Our target was a SnoaL-like domain-containing protein, or possibly one domain of it: MTTQTQTMTTKEVADKLVGLCREGKFKEATESLYSDEIVSMEAGAPPGGSREAKGLKAVKEKGEWWEANHEVHSATVEGPLVAGSHFACTFKLDVTFKPQNRRFVMEEVAVYKVVDGKVVYEEFFYNM

Our starting binder was a nanobody: QVQLQESGGGLVQAGGSLRLSCAGSGRFSGRFILAWFRQAPGKEREFVSSILWSDDDAVYRDSVKGRFTIARDNAANAVYLQMNSLKPEDTAVYYCAALDIKFPHEYWGQGTQVTVSS

Folding the sequences together gives this model.
């Protein structure tokens, strides 16, 4: 009850997240840095679906599907840009989408909110 | 909720040509890969060609390279497969598919029969 772990600052969370993503360790970033109450927002919804995923289970399942279906050849991450409890970065991922053996470059801006040393909100911005 | 409808199949003599069309009921997302697959009787469904909706980059099964051309028409919300120099081995039901690279969703048409006679 009274034991308290040192809470990471927004900058410390941002630096860890960016560092792991540069190494392609996306699952590790989610597992170590995300709140159980995470809300994830994609730029577009699947037909008949939602842009939003609520809760760590849903976000982890989305990420697991993505990692199972993509081979990451390189990851370039710019940032972090930190302001208050928020930070932003860009992702440029050279990937192969395995079901079609299709190679392309995925580019996104990501914005994150940090509360009590954990990511509680993420939003991705990309063109189709 | 995306519905795909193929058309343009039929009976054609070897050496002939056909153009398949696949129209979507809703606008395709730039994150979609639009693809043609085919299935001959007693065989597994096999990849024929695909195109990334956002950048016209196309890929072909080796046995159809130089004979088949995939193309997209953004205004018509459609993808086409131009099939030239057809062979009896190309006889199959041809399926259009839309594959989402961000979400575990795939959409398939009902298929259109292509029969190539000697």
């Amino acid at each position: 009850m009274t034991t308290q772990t040192q809470t990471m600052t927004t900058k410390e969370v941002a630096d860890k997240l960016v560092g792991l993503c540069r190494e392609g360790k996306f699952k590790e970033a989610t597992e170590s840095l995300y709140s159980d109450e995470i809300v994830s927002m994609e730029a577009g919804a699947p037909p008949g679906g939602s842009r939003e995923a609520k809760g760590l289970k849903a976000v982890k399942e989305k990420g697991e599907w993505w990692e199972a279906n993509h081979e990451v050849h390189s990851a370039t991450v710019e940032g972090p840009l930190v302001a208050g409890s928020h930070f932003a970065c860009t992702f440029k991922l050279d990937v192969t989408f395995k079901p079609q053996n299709r190679r392309f470059v995925m580019e996104e801006v990501a914005v994150y909110k940090v509360v009590d040393g954990k990511v509680v909100y993420e939003e991705f911005f990309y063109n189709m | 909720q995306v519905q795909l409808q193929e058309s343009g199949g039929g009976l054609v003599q070897a050496g002939g040509s056909l153009r398949l069309s696949c129209a979507g009921s809703g606008r395709f997302s730039g994150r979609f890969i639009l693809a043609w697959f085919r299935q001959a009787p007693g065989k597994e469904r096999e990849f024929v060609s695909s195109i990334l909706w956002s950048d016209d980059d196309a890929v072909y099964r080796d046995s159809v390279k130089g004979r088949f051309t995939i193309a997209r028409d953004n205004a018509a919300n459609a993808v086409y497969l131009q099939m030239n120099s057809l062979k009896p081995e190309d006889t199959a039901v041809y399926y259009c598919a839309a594959l989402d690279i961000k979400f575990p969703h795939e959409y398939w048409g009902q298929g259109t029969q292509v029969t190539v006679s000697s």

The site took in the target's helical Trp65, strand residues including His70, Phe97, Arg102, Phe104 and Met106, and loops carrying Glu42 to Pro47, Gln100 and Tyr126 to Met128. Numbering runs sequentially along each chain, with no antibody scheme. Every structure I describe, and every gain, loss or lack of change, was estimated by computation rather than measured.

The first mutant changed binder serine 50 to threonine in CDR2 and proline 104 to arginine in CDR3. It was predicted to be severely damaging. In the parent, meaning the best design so far, Ser50 hydrogen-bonded through backbone to target Arg102, and Pro104 rested on target Trp65. The mutant could not be placed reliably on the target, so I can blame neither mutation individually.

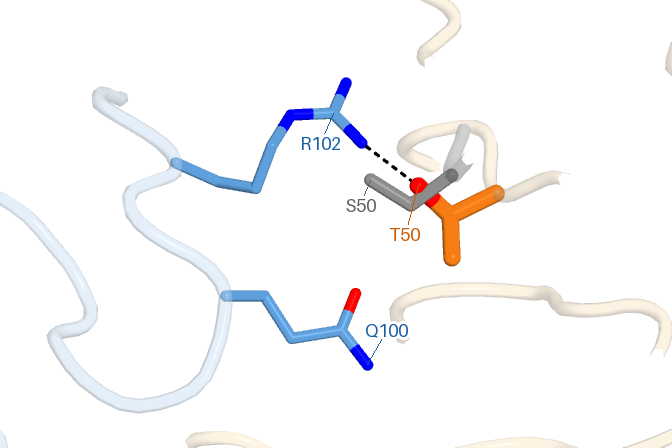
Serine 50 to threonine, with the old side chain in gray, the new one in orange, and target Gln100 and Arg102 in blue. Dashes in these pictures mark polar contacts in a single prediction; a bond that most other predictions lack is treated as absent in the text.

Glycine 30 to serine, in CDR1, was predicted to be tolerated, with no real change. Glycine had only grazed target Met128, whereas serine leaned on it and hydrogen-bonded to the backbone of target Asn127 and Met128. Meanwhile, binder Lys102 lost contact with target Met106, perhaps cancelling the gain. The parent stayed.

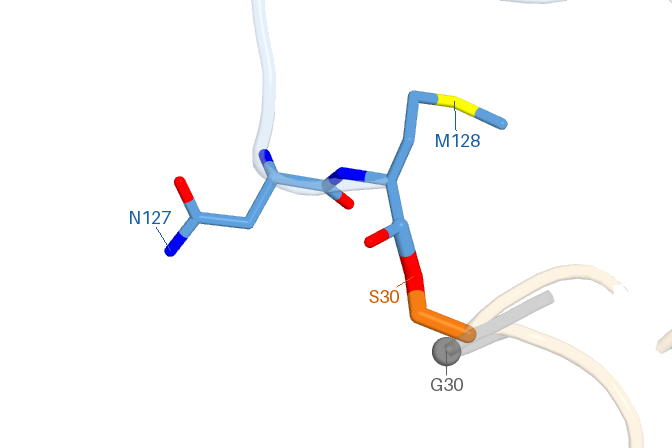
Glycine 30 to serine, beside target Asn127 and Met128.

Next came arginine 31 to phenylalanine in CDR1 with leucine 99 to isoleucine in CDR3, a pair predicted to be advantageous. Position 31 traded a hydrogen bond to the backbone of target Ala45 for packing against target Met106 and Tyr126. Position 99 kept target Gln100 and added Phe97. Nearby, binder Ser29 reached target Met128 and binder Gly30 bonded backbone to backbone with target Asn127, though binder Ser50 lost its bond to target Arg102. Both new side chains plausibly covered hydrophobic surface, but I cannot divide the credit. This became the parent.

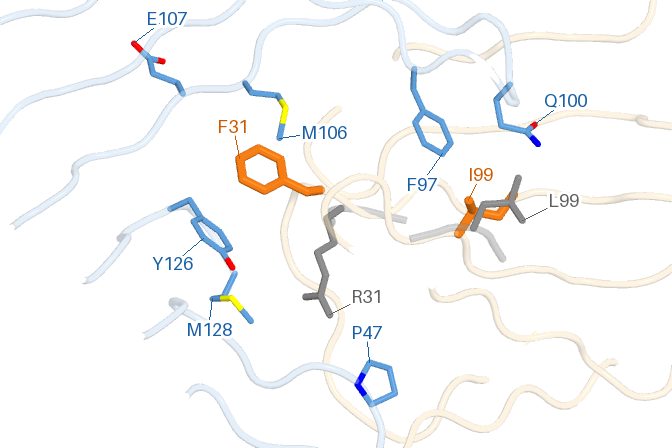
Arginine 31 to phenylalanine and leucine 99 to isoleucine, with target Phe97, Gln100, Met106 and Tyr126.

In CDR2, isoleucine 51 to tryptophan was predicted to be damaging and was dropped. Either residue merely brushed target Arg102, so the contacts offered no explanation. Position 51 usually faces into a nanobody's fold, where a replacement might disturb the loop.

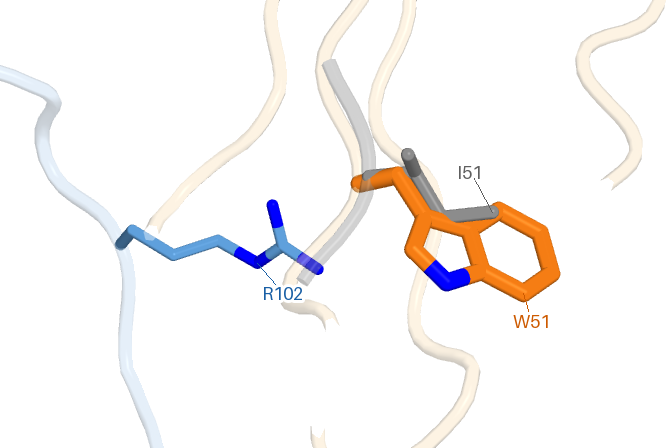
Isoleucine 51 to tryptophan, near target Arg102.

What about binder proline 104 to phenylalanine? That was predicted to be highly damaging, and the parent stood. Phenylalanine kept the contact with target Trp65 and added target Phe97 and Pro99, but binder Lys102 came away from target Met106. Proline restricts the backbone, so my inference is that it held CDR3 in a shape worth more than the extra packing.

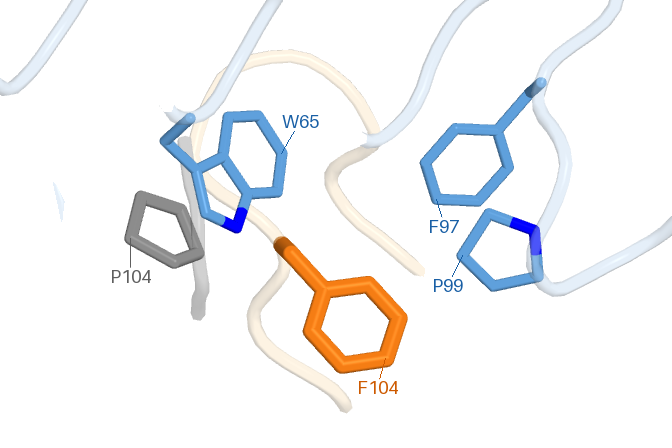
Proline 104 to phenylalanine, with target Trp65, Phe97 and Pro99.

Another mutant combined binder isoleucine 51 to threonine with isoleucine 99 to leucine. Predicted to be damaging, it was set aside. Thr51 lost the faint contact with target Arg102, while Leu99 kept target Gln100 but gave up Phe97. Binder Gly30 also lost its bond to target Asn127. Isoleucine's branching may have suited Phe97 better, though either mutation could have been responsible.

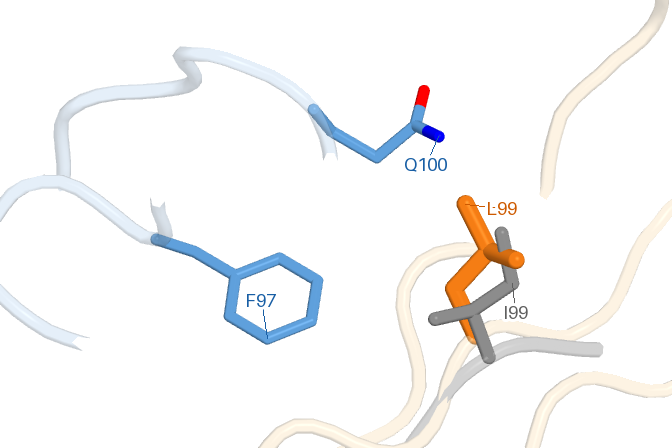
Isoleucine 99 to leucine, beside target Phe97 and Gln100.

Binder phenylalanine 31 to tryptophan, together with isoleucine 99 to serine, was predicted to be damaging too. The larger ring added target Phe104 to Met106 and Tyr126, and serine still touched target Phe97 while hydrogen-bonding to Gln100. Binder Phe32 also gained target Pro47. However, binder Ser29 and Gly30 let go of target Met128 and Asn127, suggesting an unfavorable shift in CDR1. Neither mutation was kept.

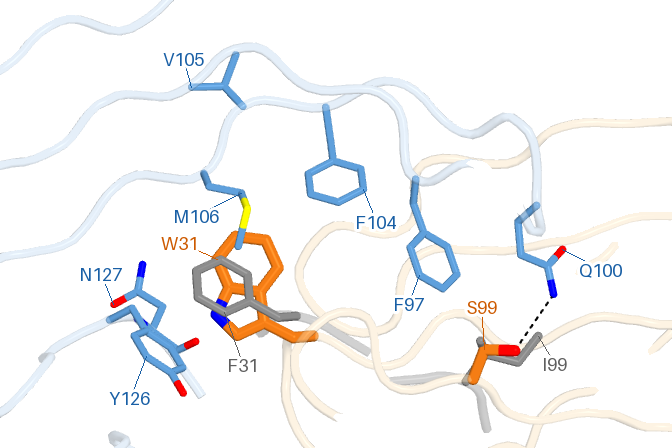
Phenylalanine 31 to tryptophan and isoleucine 99 to serine, with target Phe97, Gln100, Phe104, Met106 and Tyr126.

Then came valine 59 to tyrosine in CDR2 and isoleucine 101 to arginine in CDR3. The effect was predicted to be severely damaging, and both were discarded. Tyr59 lay against target Arg102, as valine had. Arg101 preserved the backbone hydrogen bond to target His70 and the packing with Phe97 and Phe104, but lost Met106. CDR1 again released target Asn127 and Met128. A long, charged side chain may have fitted this hydrophobic patch poorly, although it was not tested alone.

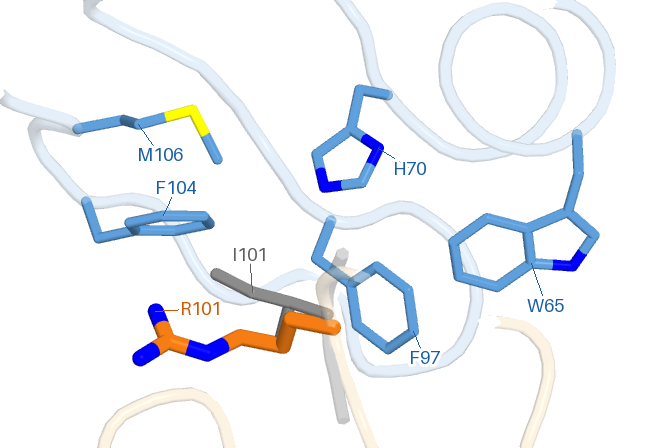
Isoleucine 101 to arginine, among target Trp65, His70, Phe97, Phe104 and Met106.

Binder glycine 30 to serine returned, now on the parent carrying Phe31 and Ile99. This time it was predicted to be advantageous, and it was kept. Both residues made the same backbone-to-backbone bond with target Asn127, so the contacts did not explain the gain. Perhaps replacing flexible glycine steadied a bond that the starting design lacked. Notice that a mutation's value depended on its background.

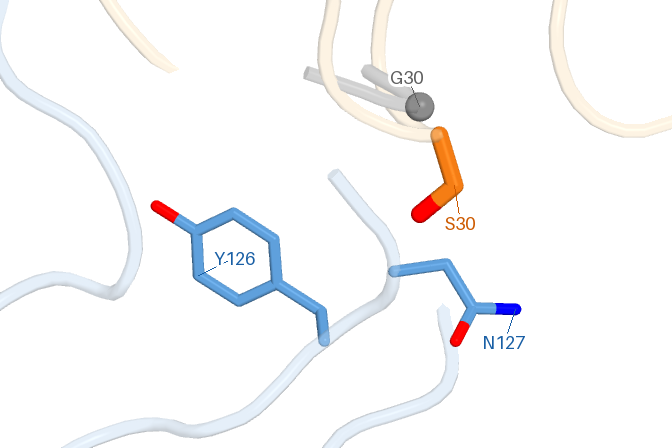
Glycine 30 to serine, beside target Tyr126 and Asn127.

Back in CDR3, isoleucine 101 to threonine was predicted to be advantageous and joined the parent. Threonine retained the backbone bond to target His70 and the packing against Phe97 and Phe104. It no longer reached target Met106, and binder Ile33 lost target Phe104. Those losses hardly explain an improvement, but a smaller, more polar branched residue may have sat more comfortably here.

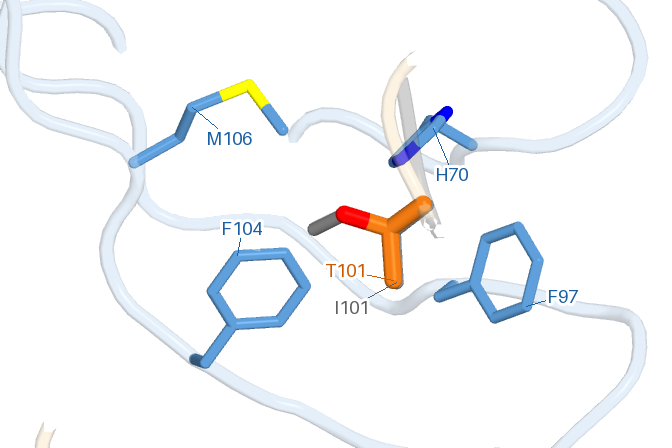
Isoleucine 101 to threonine, with target His70, Phe97, Phe104 and Met106.

In the same loop, isoleucine 99 to arginine was paired with proline 104 to tyrosine. This mutant was predicted to be strongly damaging and went no further. Arg99 held target Phe97 but lost Gln100, while Tyr104 still met target Trp65. Losing proline's rigidity again seemed a likely cost, though arginine may have contributed.

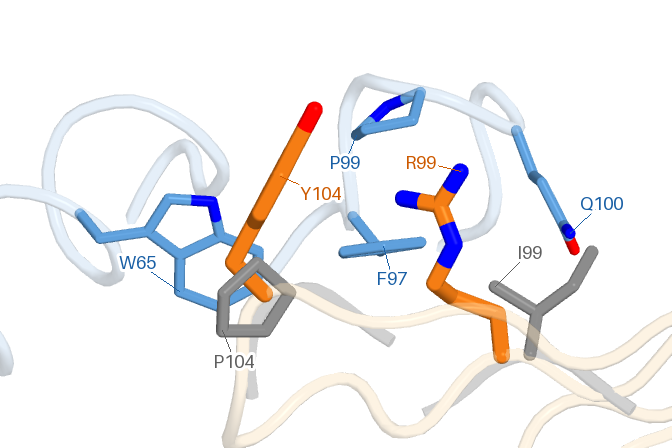
Isoleucine 99 to arginine and proline 104 to tyrosine, with target Trp65, Phe97, Pro99 and Gln100.

Changing serine 29 to methionine in CDR1 was predicted to be damaging, so serine stayed. It had nestled against target Tyr126 and Met128, whereas methionine touched target Gly44 instead. Binder Ser30 gained contacts with target Asn127, apparently too little compensation. The longer side chain may not have fitted beside the target's tail.

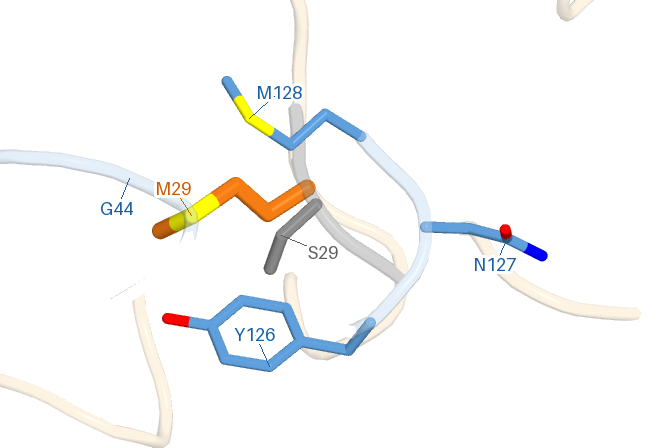
Serine 29 to methionine, with target Gly44, Tyr126, Asn127 and Met128.

Leucine 34 to methionine in CDR1 and glutamate 106 to serine in CDR3 were together predicted to be advantageous, giving a new parent. Neither position had a lasting contact with the target before or after. Elsewhere, binder Ser30 gained packing and a further hydrogen bond with target Asn127, while binder Ser29 lost target Tyr126. The benefit was presumably indirect, perhaps through loop positioning, and I cannot assign it to either mutation.

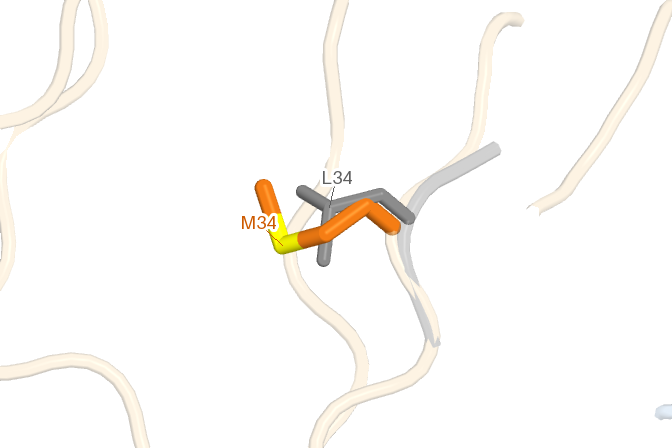
Leucine 34 to methionine, with no target residue close enough to draw.

With binder phenylalanine 31 to asparagine, the change was predicted to be damaging, and phenylalanine remained. Asparagine still touched target Met106 but lost Tyr126. Because this mutation came alone, it gave the clearest sign that the phenyl ring mattered, probably by covering nonpolar surface that a short amide could not.

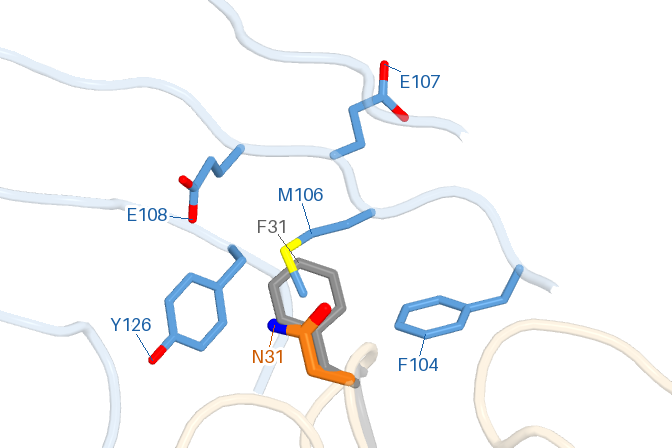
Phenylalanine 31 to asparagine, with target Phe104, Met106 and Tyr126.

Next door, serine 30 to tyrosine was predicted to be tolerated, leaving matters about level, and was not adopted. Tyrosine kept the backbone-to-backbone bond and packing with target Asn127, exchanging serine's additional hydrogen bond for contact with target Met128. That looked like an even trade.

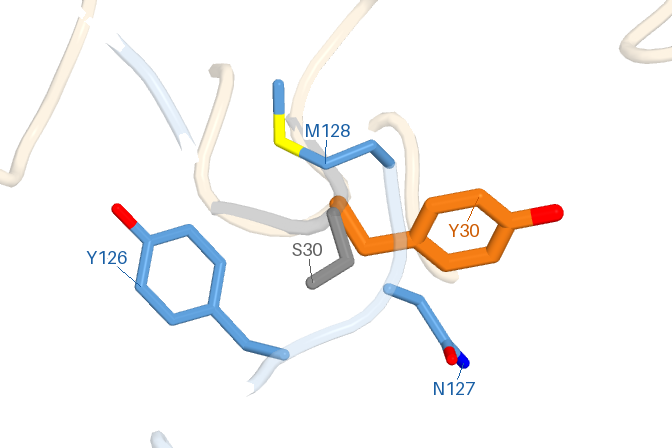
Serine 30 to tyrosine, beside target Tyr126, Asn127 and Met128.

In CDR2, serine 50 to threonine with leucine 52 to valine was predicted to be tolerated, but brought no gain and was not kept. Position 50 hydrogen-bonded to target Arg102 in both parent and mutant, and position 52 stayed against target Arg102 and Phe104. In hindsight, this suggested that replacing binder Pro104 had been the first mutant's main problem, although the backgrounds differed.

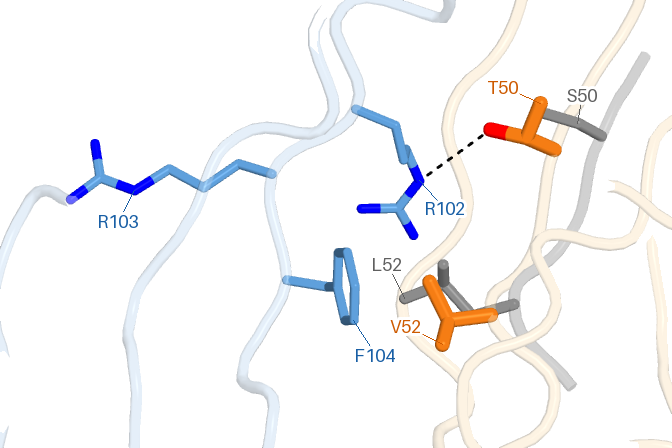
Serine 50 to threonine and leucine 52 to valine, with target Arg102, Arg103 and Phe104.

The best design thus carried Ser30, Phe31, Met34, Ile99, Thr101 and Ser106. Together these were predicted to be highly advantageous over the start, with a confidently modelled interface.

Its sequence was: QVQLQESGGGLVQAGGSLRLSCAGSGRFSSFFIMAWFRQAPGKEREFVSSILWSDDDAVYRDSVKGRFTIARDNAANAVYLQMNSLKPEDTAVYYCAAIDTKFPHSYWGQGTQVTVSS

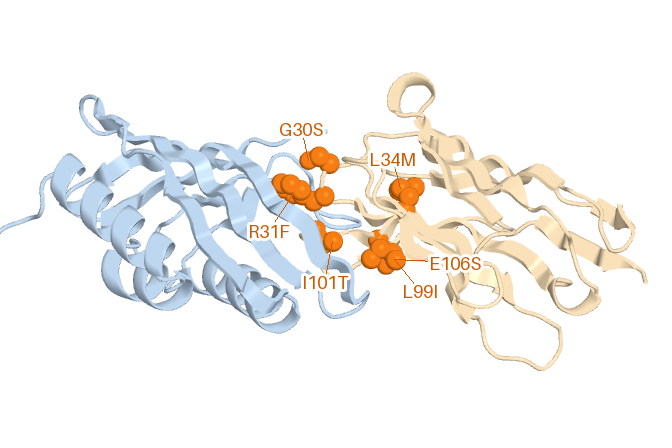
The whole final complex, with the target pale blue, the binder pale orange, and side chains that differ from the start as orange spheres.

So what did this target want? In CDR1, the predictions favored phenylalanine at 31 against target Met106 and Tyr126, a small serine at 29, and serine or tyrosine at 30, bonded through its backbone to target Asn127. In CDR2, they accepted a small hydroxyl residue at 50 and an aliphatic one at 52 around target Arg102, which also formed a salt bridge with binder Asp57.

In CDR3, they favored compact branched residues against target Phe97: threonine at 101 and, less certainly, isoleucine at 99. Proline was preferred at 104, against target Trp65. Binder Lys102 formed salt bridges with target Glu42 and Glu108, and binder Phe103 covered the target loop around Pro46, though neither was varied. Binder Met34 and Ser106 were favored as a pair without contacting the target.

The predictions argued against replacing binder Pro104 or Ile51, against methionine at 29 or asparagine at 31, and, more tentatively, against arginine at 99 or 101. A larger side chain that made extra contacts was no advantage when its neighbors lost theirs.